Designing a minibinder for the molybdopterin synthase catalytic subunit

The target is the molybdopterin synthase catalytic subunit from Alphaproteobacteria: MSVIVSEDALNAGTLLSQFEANTKNAGGVVSFSGIVRGQKGENKVRALLLQSYSPLTENGIQAAVEDAKQRWPLTSVLVHHRIGEIQVGETIVFVATASEHRRDAFEAADFLMDYLKTEAVFWKKEITETAETWIEPRKEDYQDKLRWN

The starting binder is: MSLRLKLLLMVARALRKFAHKRGLSLKDFEFMIDFMAEMIESGEEYSFEEFKEAARDFGLGDEFYDAVGDEGYEEFLELAREVAEEFEEALR

A model of the two together, with the target as the first chain:
């Protein structure tokens, strides 16, 4: 059961297969793969640059995983988040959860993603043909996180 | 999670926008997190001159504290007060 933050490329299919092979007594497995998207408006996004603050970023994500385990009876959890320069179309995050009953796995994965999009300590920069701009989580992302309070 | 970890996470989240607005680096961010956490834990507010001295000891120079400036440091202190209030409520 692990939290990994690294520059290594993510292969969601491989990660899911390995996760399922190592999960026991699970009735449901849920996974989410986040992929960098390109065009949103007039400036074409080419890449994201993600920076973390090690080990605080990893420790924060681990604490969120522990919180999820307190909230739901999870049998396994995996969080892989990529950092560095990530091109459009590449996977930036993989989250998987397993539990005896599917609803717990769905809710925990959703909870962890809401944490990763808002409270996880990442610096995120959008790179376009003309500019590089640090971006913050959207207001909607923070509102989604409040659901779990 | 430990109280120290909780404080550091609260501080880091509070300082992200402050750092981005001023074009600060991750090394600058590291220093600011540690400095703010220490102020909150000690209960003392330090002067901008003390901030600059600590930054120099950490290996940061003129580019860093010129980017913060007197007015930026007042904003930094306001953030510290907000985090301290939130942290004290979390200790309940």
């Amino acid at each position: 059961m692990s939290v990994i933050v690294s520059e290594d490329a993510l292969n969601a299919g491989t990660l899911l297969s390995q996760f399922e092979a190592n999960t026991k007594n699970a009735g449901g497995v849920v996974s989410f793969s986040g992929i960098v998207r390109g065009q949103k408006g007039e400036n074409k996004v080419r890449a994201l640059l993600l920076q973390s603050y090690s080990p605080l970023t990893e420790n924060g994500i681990q604490a969120a995983v522990e919180d999820a385990k307190q909230r739901w009876p999870l049998t396994s959890v995996l969080v892989h988040h990529r950092i560095g320069e990530i091109q459009v179309g590449e996977t930036i995050v993989f989250v998987a959860t397993a539990s005896e009953h599917r609803r717990d796995a769905f809710e925990a994965a959703d909870f962890l993603m809401d944490y990763l999009k808002t409270e996880a300590v990442f610096w995120k920069k959008e790179i376009t043909e003309t500019a590089e701009t640090w971006i913050e989580p959207r207001k909607e992302d923070y509102q989604d996180k409040l659901r779990w309070n | 999670m430990s109280l120290r970890l909780k404080l550091l996470l609260m501080v880091a989240r509070a300082l992200r926008k402050f750092a981005h607005k001023r074009g600060l680096s991750l090394k600058d961010f590291e220093f600011m997190i540690d400095f703010m956490a220490e102020m909150i834990e000690s209960g003392e507010e330090y002067s901008f001159e003390e901030f600059k001295e600590a930054a120099r000891d950490f290996g940061l120079g003129d580019e860093f504290y010129d980017a913060v400036g007197d007015e930026g440091y007042e904003e930094f202190l306001e953030l510290a007060r907000e985090v301290a209030e939130e942290f004290e409520e979390a200790l309940r």

Every structure and outcome here comes from computer prediction, and none has been measured in an experiment.

What happens with L5R, in the binder's first helix?

Prediction: The mutant is a far poorer predicted binder than the starting design, our first baseline. L5 rests against the target's N59, and arginine still reaches that residue. Farther along the helix, however, the binder's R16 loses its salt bridge to the target's E136. A long, charged side chain may be a poor substitute for leucine's compact hydrocarbon here, unsettling how the helix sits.

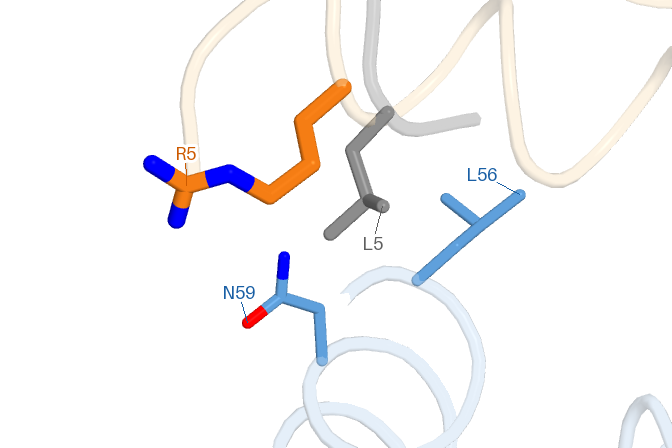
L5R beside the target's L56 and N59, with the old side chain in gray, the new one in orange and target residues in blue. Only one of the repeated predictions is pictured each time, with dashes for its possible hydrogen bonds; only those that persist from model to model count as bonds in the text.

How does R16Y, also in the first helix, affect the design?

Prediction: It is expected to diminish binding. Besides its salt bridge, R16 hydrogen bonds to the target's backbone at T118 and F122 and lies against W123. Tyrosine keeps the F122 bond and the W123 contact and adds P137, but gives up T118 and E136. Despite some gains nearby, the binder's M1, L8 and A12 all lose their target contacts. Arginine can donate hydrogen bonds in several directions, which a single hydroxyl probably cannot match.

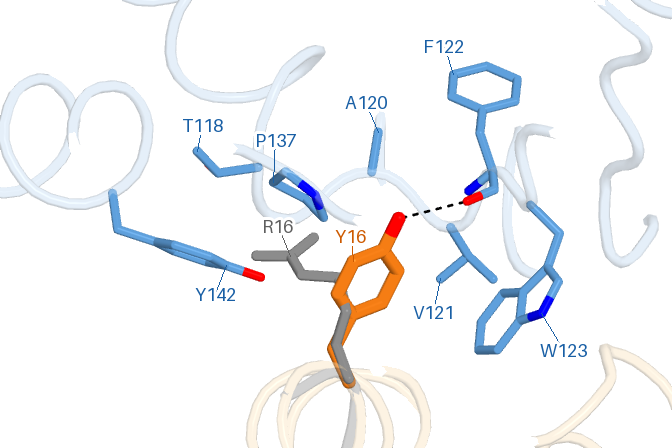
R16Y with the target's T118, F122, W123 and P137, the old binder overlaid on the new pose.

What about making L9F and R16E together?

Prediction: The pair is predicted to be very harmful. The mutant cannot be placed on the target with any confidence, so there are no new contacts to read. In the baseline, L9 fits against the target's L56 and G60, where a ring might be too bulky. Glutamate at 16 would bring negative charge toward the target's E136 and could not donate arginine's hydrogen bonds. Either edit, or both, could be responsible.

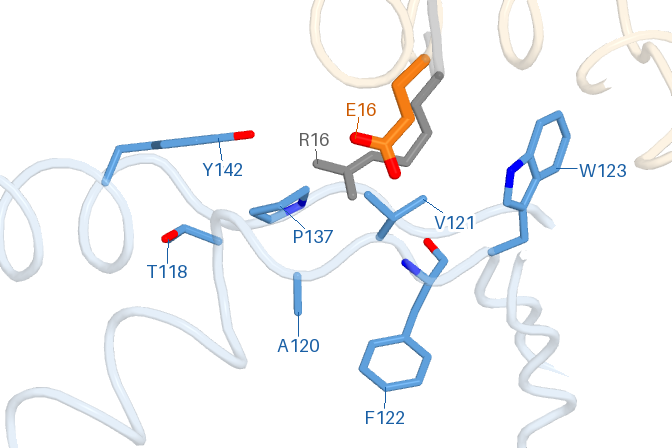
R16E with target residues including T118, F122 and W123.

How does the binder fare with L5A?

Prediction: Modelled binding falls sharply. Alanine loses the target's N59 and only grazes L56. The binder's L8 and A12 come away from the target's L56 and V121, and the R16 salt bridge disappears again. Since both a small and a long, charged replacement do badly, position 5 seems to need a nonpolar side chain of about leucine's size.

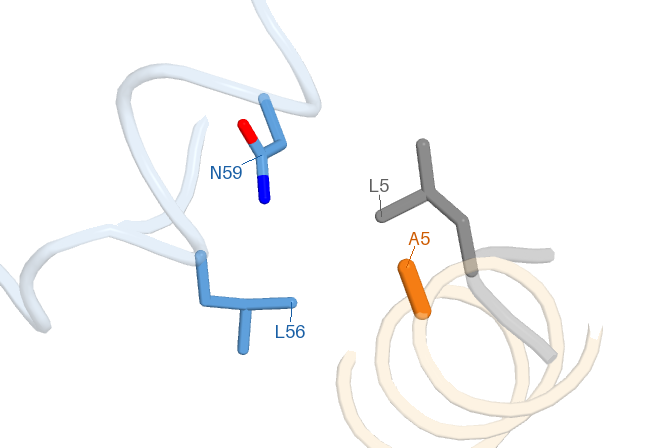
L5A near the target's L56 and N59.

What comes of pairing H20W in the first helix with E30I in the second?

Prediction: This mutant is a poorer predicted binder. H20 lies against the target's W123 and W134 and hydrogen bonds to E136. Tryptophan touches W123, I135 and E136, but loses W134 and the hydrogen bond. Isoleucine at 30 meets the target's Y53 as glutamate did, while the binder's I33 loses that ring and R16 loses its salt bridge. Histidine's small polar ring may suit this spot better, though the edits are not tested separately.

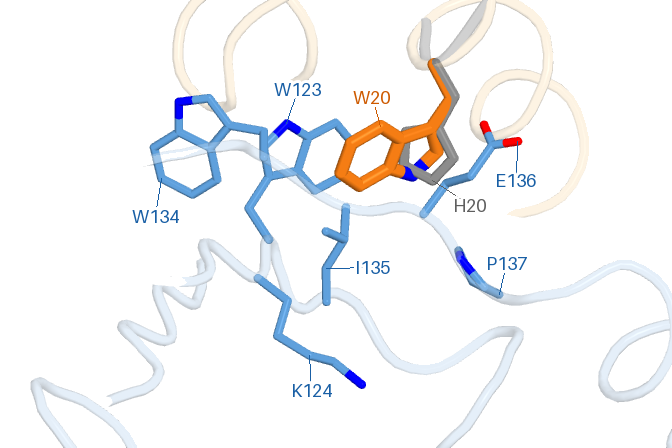
H20W among the target's W123, W134, I135 and E136, with the old binder superimposed on the new pose.

What do L9V and F29I, one in each helix, do?

Prediction: Together they are predicted to diminish binding greatly. Valine at 9 keeps the target's L56 but no longer reaches G60, and isoleucine at 29 stays on the target's W123 in place of the aromatic ring. The binder's R13 gains a salt bridge to the target's E119, which does not rescue the design. Both new side chains are smaller and branch close to the backbone, so looser packing or less stable helices are plausible causes.

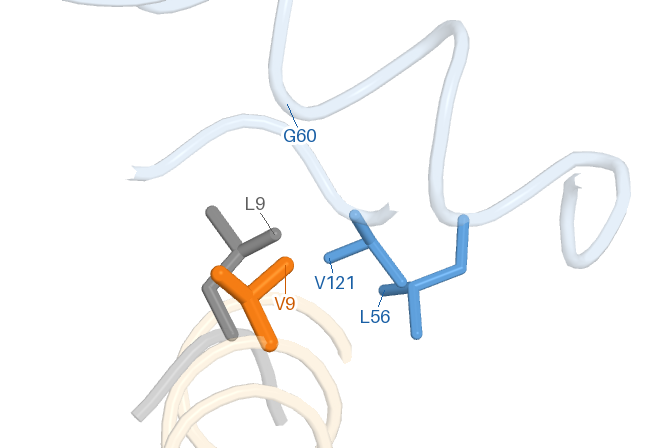
L9V with the target's L56, G60 and V121.

What is the effect of L8F, in the first helix?

Prediction: The edit is predicted to be harmful. Leucine and phenylalanine both lie against the target's L56, and no other contact changes, so the contacts do not explain the drop. The rigid ring may simply fit less comfortably.

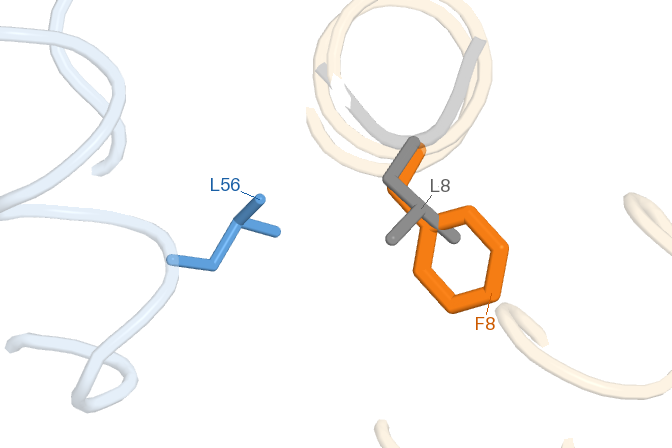
L8F next to the target's L56.

Where does L26M, in the second helix, leave the design?

Prediction: The mutant is a better predicted binder. L26 touches the target's Q51 and W123, and methionine keeps both while extending to S52 and Y53. Its unbranched, flexible chain probably follows this surface more closely while staying nonpolar. L26M is carried forward in the new baseline.

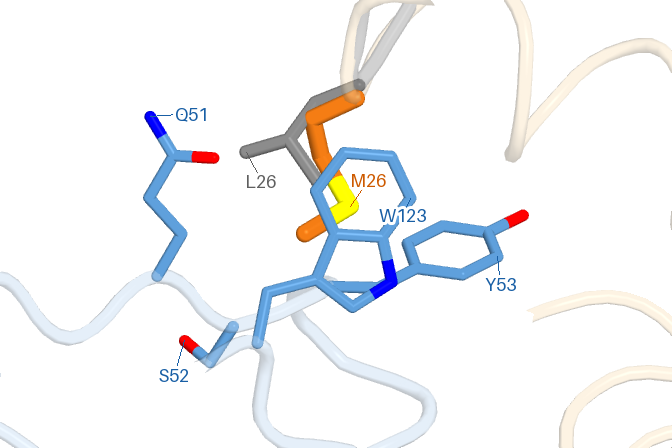
L26M with the target's Q51, S52, Y53 and W123.

How do S25Y, in the loop between the helices, and I33M, in the second helix, work out?

Prediction: The combination is predicted to be very harmful. Tyrosine at 25 settles against the target's W123 and W134, where serine only brushed W123. Methionine at 33 keeps the target's Y53 and adds L56, and the binder's R16 gains hydrogen bonds to the target backbone. Yet L8, A12 and R16 lose their packing on the target's L56, V121 and W123, respectively. The new contacts may come at the cost of the first helix's fit, though neither edit can be singled out.

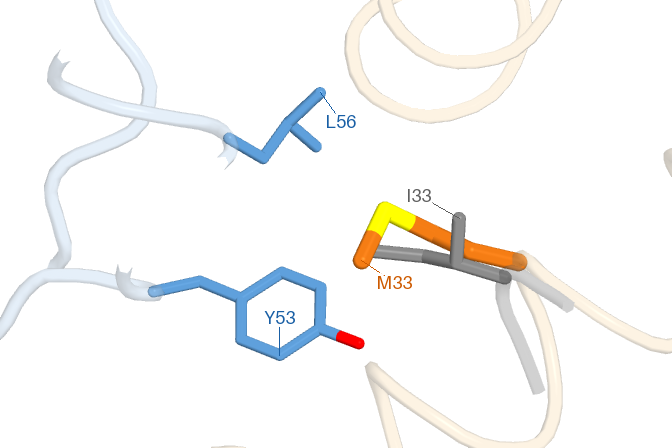
I33M beside the target's Y53 and L56.

What follows from G23D in that loop, together with F29K?

Prediction: The pair is predicted to boost binding. G23 has no lasting contact with the target, whereas aspartate forms a salt bridge with its K125 and a hydrogen bond with W134. Lysine at 29 stays against the target's W123, presumably through its hydrocarbon stem, and adds a hydrogen bond to Q51. The binder's I33 also reaches W123, while A19 and R16 leave it.

R16 gains hydrogen bonds to the target's backbone at T118 and A120 and loses its E136 salt bridge, so a good prediction does not require that bridge. Well-matched polar groups around the target's tryptophans likely explain the gain, although each edit's share is unknown. Both join L26M in the baseline.

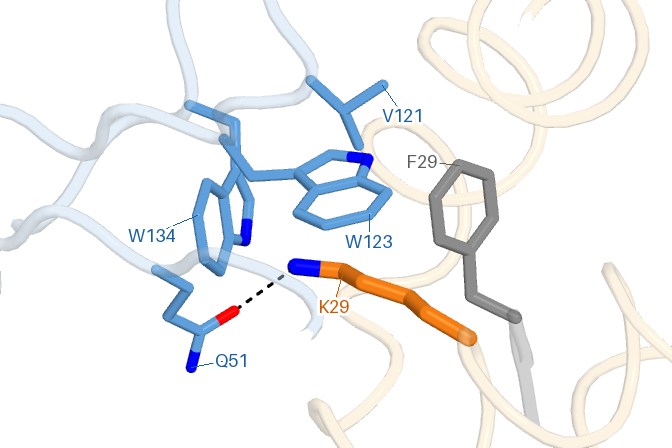
F29K with the target's Q51, V121, W123 and W134.

What happens when the loop edit L24M accompanies I33S?

Prediction: This is a much poorer predicted binder. L24 only skims the target's W134, and methionine makes no stable contact. I33 packs against the target's Y53 and W123, while serine keeps just a faint touch on Y53. Lost nonpolar cover for those rings is the likelier cause, but L24M may contribute.

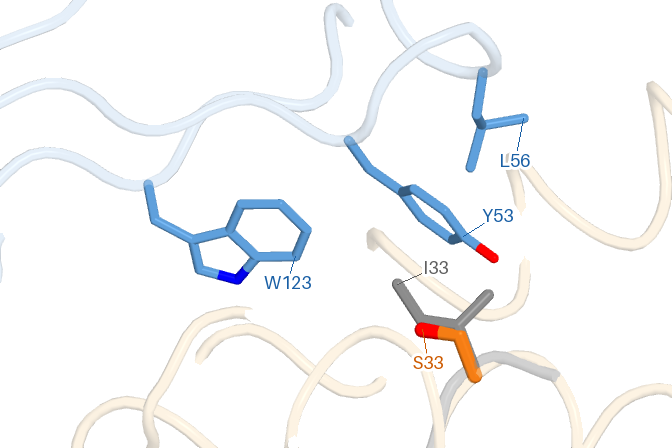
I33S near the target's Y53, L56 and W123.

What does K17R do in the first helix?

Prediction: It is predicted to be harmless, with no clear benefit. K17 rests against the target's E136, and arginine, with the same charge, hardly touches it. That contact appears to matter little.

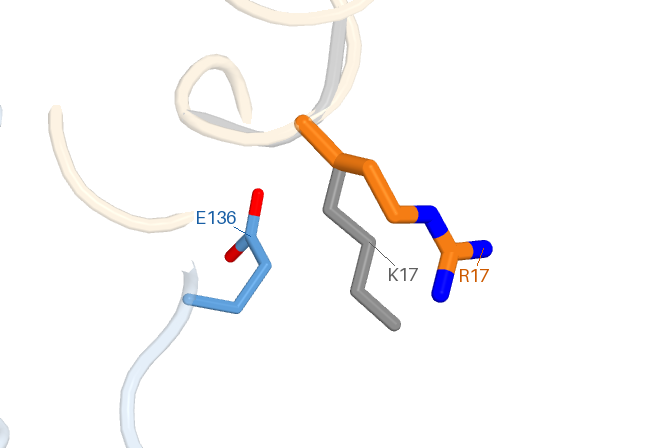
K17R beside the target's E136.

And K17P, at the same position?

Prediction: Expected binding is essentially unchanged, and the baseline keeps K17. Proline makes only glancing contact with the target's E136, and the binder's R16 loses its contact with P137 and hydrogen bond to Y142 on the target. Proline usually strains a helix, so this tolerance deserves caution, but it again suggests that position 17 contributes little.

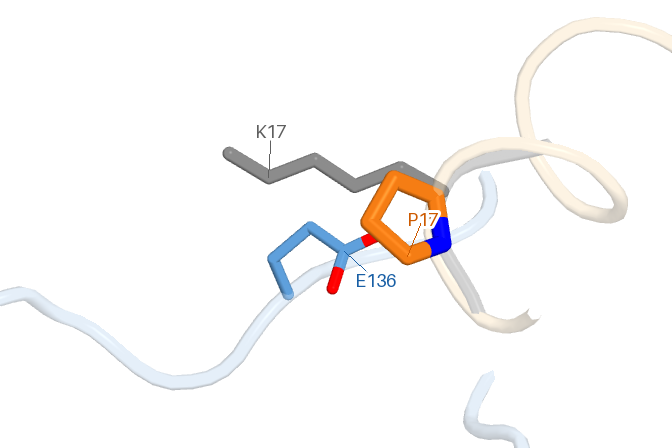
K17P beside the target's E136.

How does A12H, in the first helix, compare with the baseline?

Prediction: The edit is predicted to be neutral and is not kept. Histidine retains alanine's contact with the target's V121 and adds W123. Meanwhile the binder's L9, R13 and M26 lose the target's L56, E119 and S52, respectively. There seems to be room for a larger residue, with gains and losses roughly cancelling.

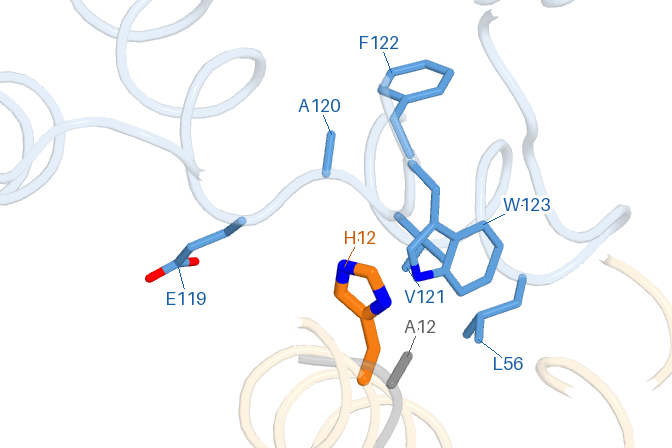
A12H with target residues including L56, E119, V121 and W123.

What is the result of combining K17N and I33F?

Prediction: The mutant is expected to bind less well. Asparagine at 17 turns lysine's packing on the target's E136 into a hydrogen bond. Phenylalanine at 33 meets the target's Y53 and W123 as isoleucine does, but the binder's D34 loses its hydrogen bond to Y53. Given the tolerance at 17, suspicion falls on the bulkier ring at 33, though this is only an inference.

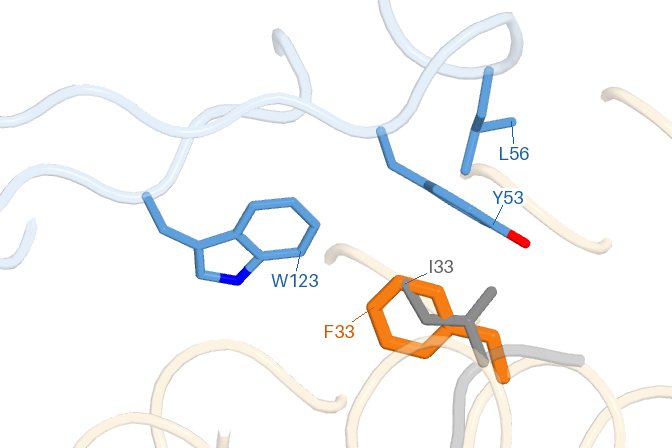
I33F with the target's Y53, L56 and W123.

How does the design respond to D23L with K29L?

Prediction: Computed binding is greatly diminished. Leucine at 23 loses the salt bridge to the target's K125 and the hydrogen bond to W134, which it now scarcely touches. Leucine at 29 stays on the target's W123 but cannot hydrogen bond to Q51. The binder's R16 regains W123 while losing A120, P137 and Y142. This supports the idea that polar chemistry matters at one or both edited positions.

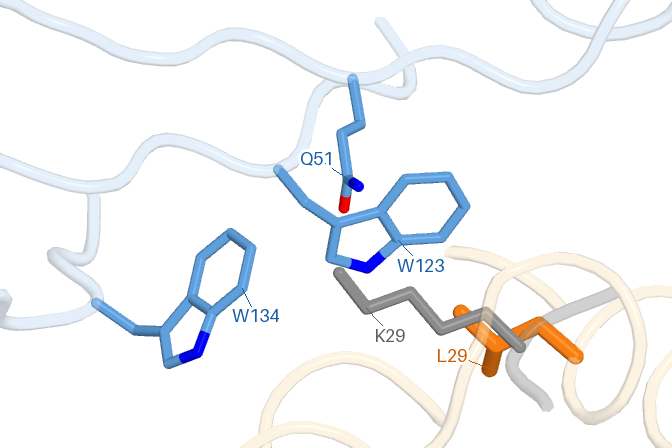
K29L with the target's Q51, W123 and W134.

The best design overall carries G23D, L26M and F29K. It is a far better predicted binder than the start, with a confidently modelled interface, and its sequence is: MSLRLKLLLMVARALRKFAHKRDLSMKDKEFMIDFMAEMIESGEEYSFEEFKEAARDFGLGDEFYDAVGDEGYEEFLELAREVAEEFEEALR

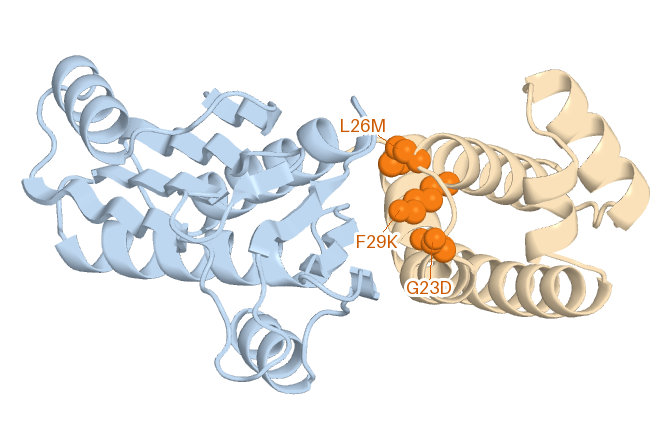
The final complex, with the target in pale blue, the binder in pale orange and the side chains that differ from the start as orange spheres.

For this target, the predictions favor a first helix with leucines at 5, 8 and 9, set against the target's L56, N59 and G60. They favor arginine at 16, donating hydrogen bonds to the target backbone around T118 and A120, and histidine at 20, touching W123 and W134 and bonding to E136. Positions 12 and 17 are more forgiving.

In the loop and second helix, they favor aspartate at 23 for the target's K125 and W134, flexible methionine at 26 along Q51 to Y53, lysine at 29 for Q51 and W123, and isoleucine at 33 against Y53 and W123. The evidence for 9, 20, 23, 29 and 33 comes only from paired edits and is less certain. The predictions argue against resizing the first helix's leucines, replacing R16, swapping the polar pair at 23 and 29 for nonpolar residues, and adding bulk for new contacts at the expense of the first helix's fit.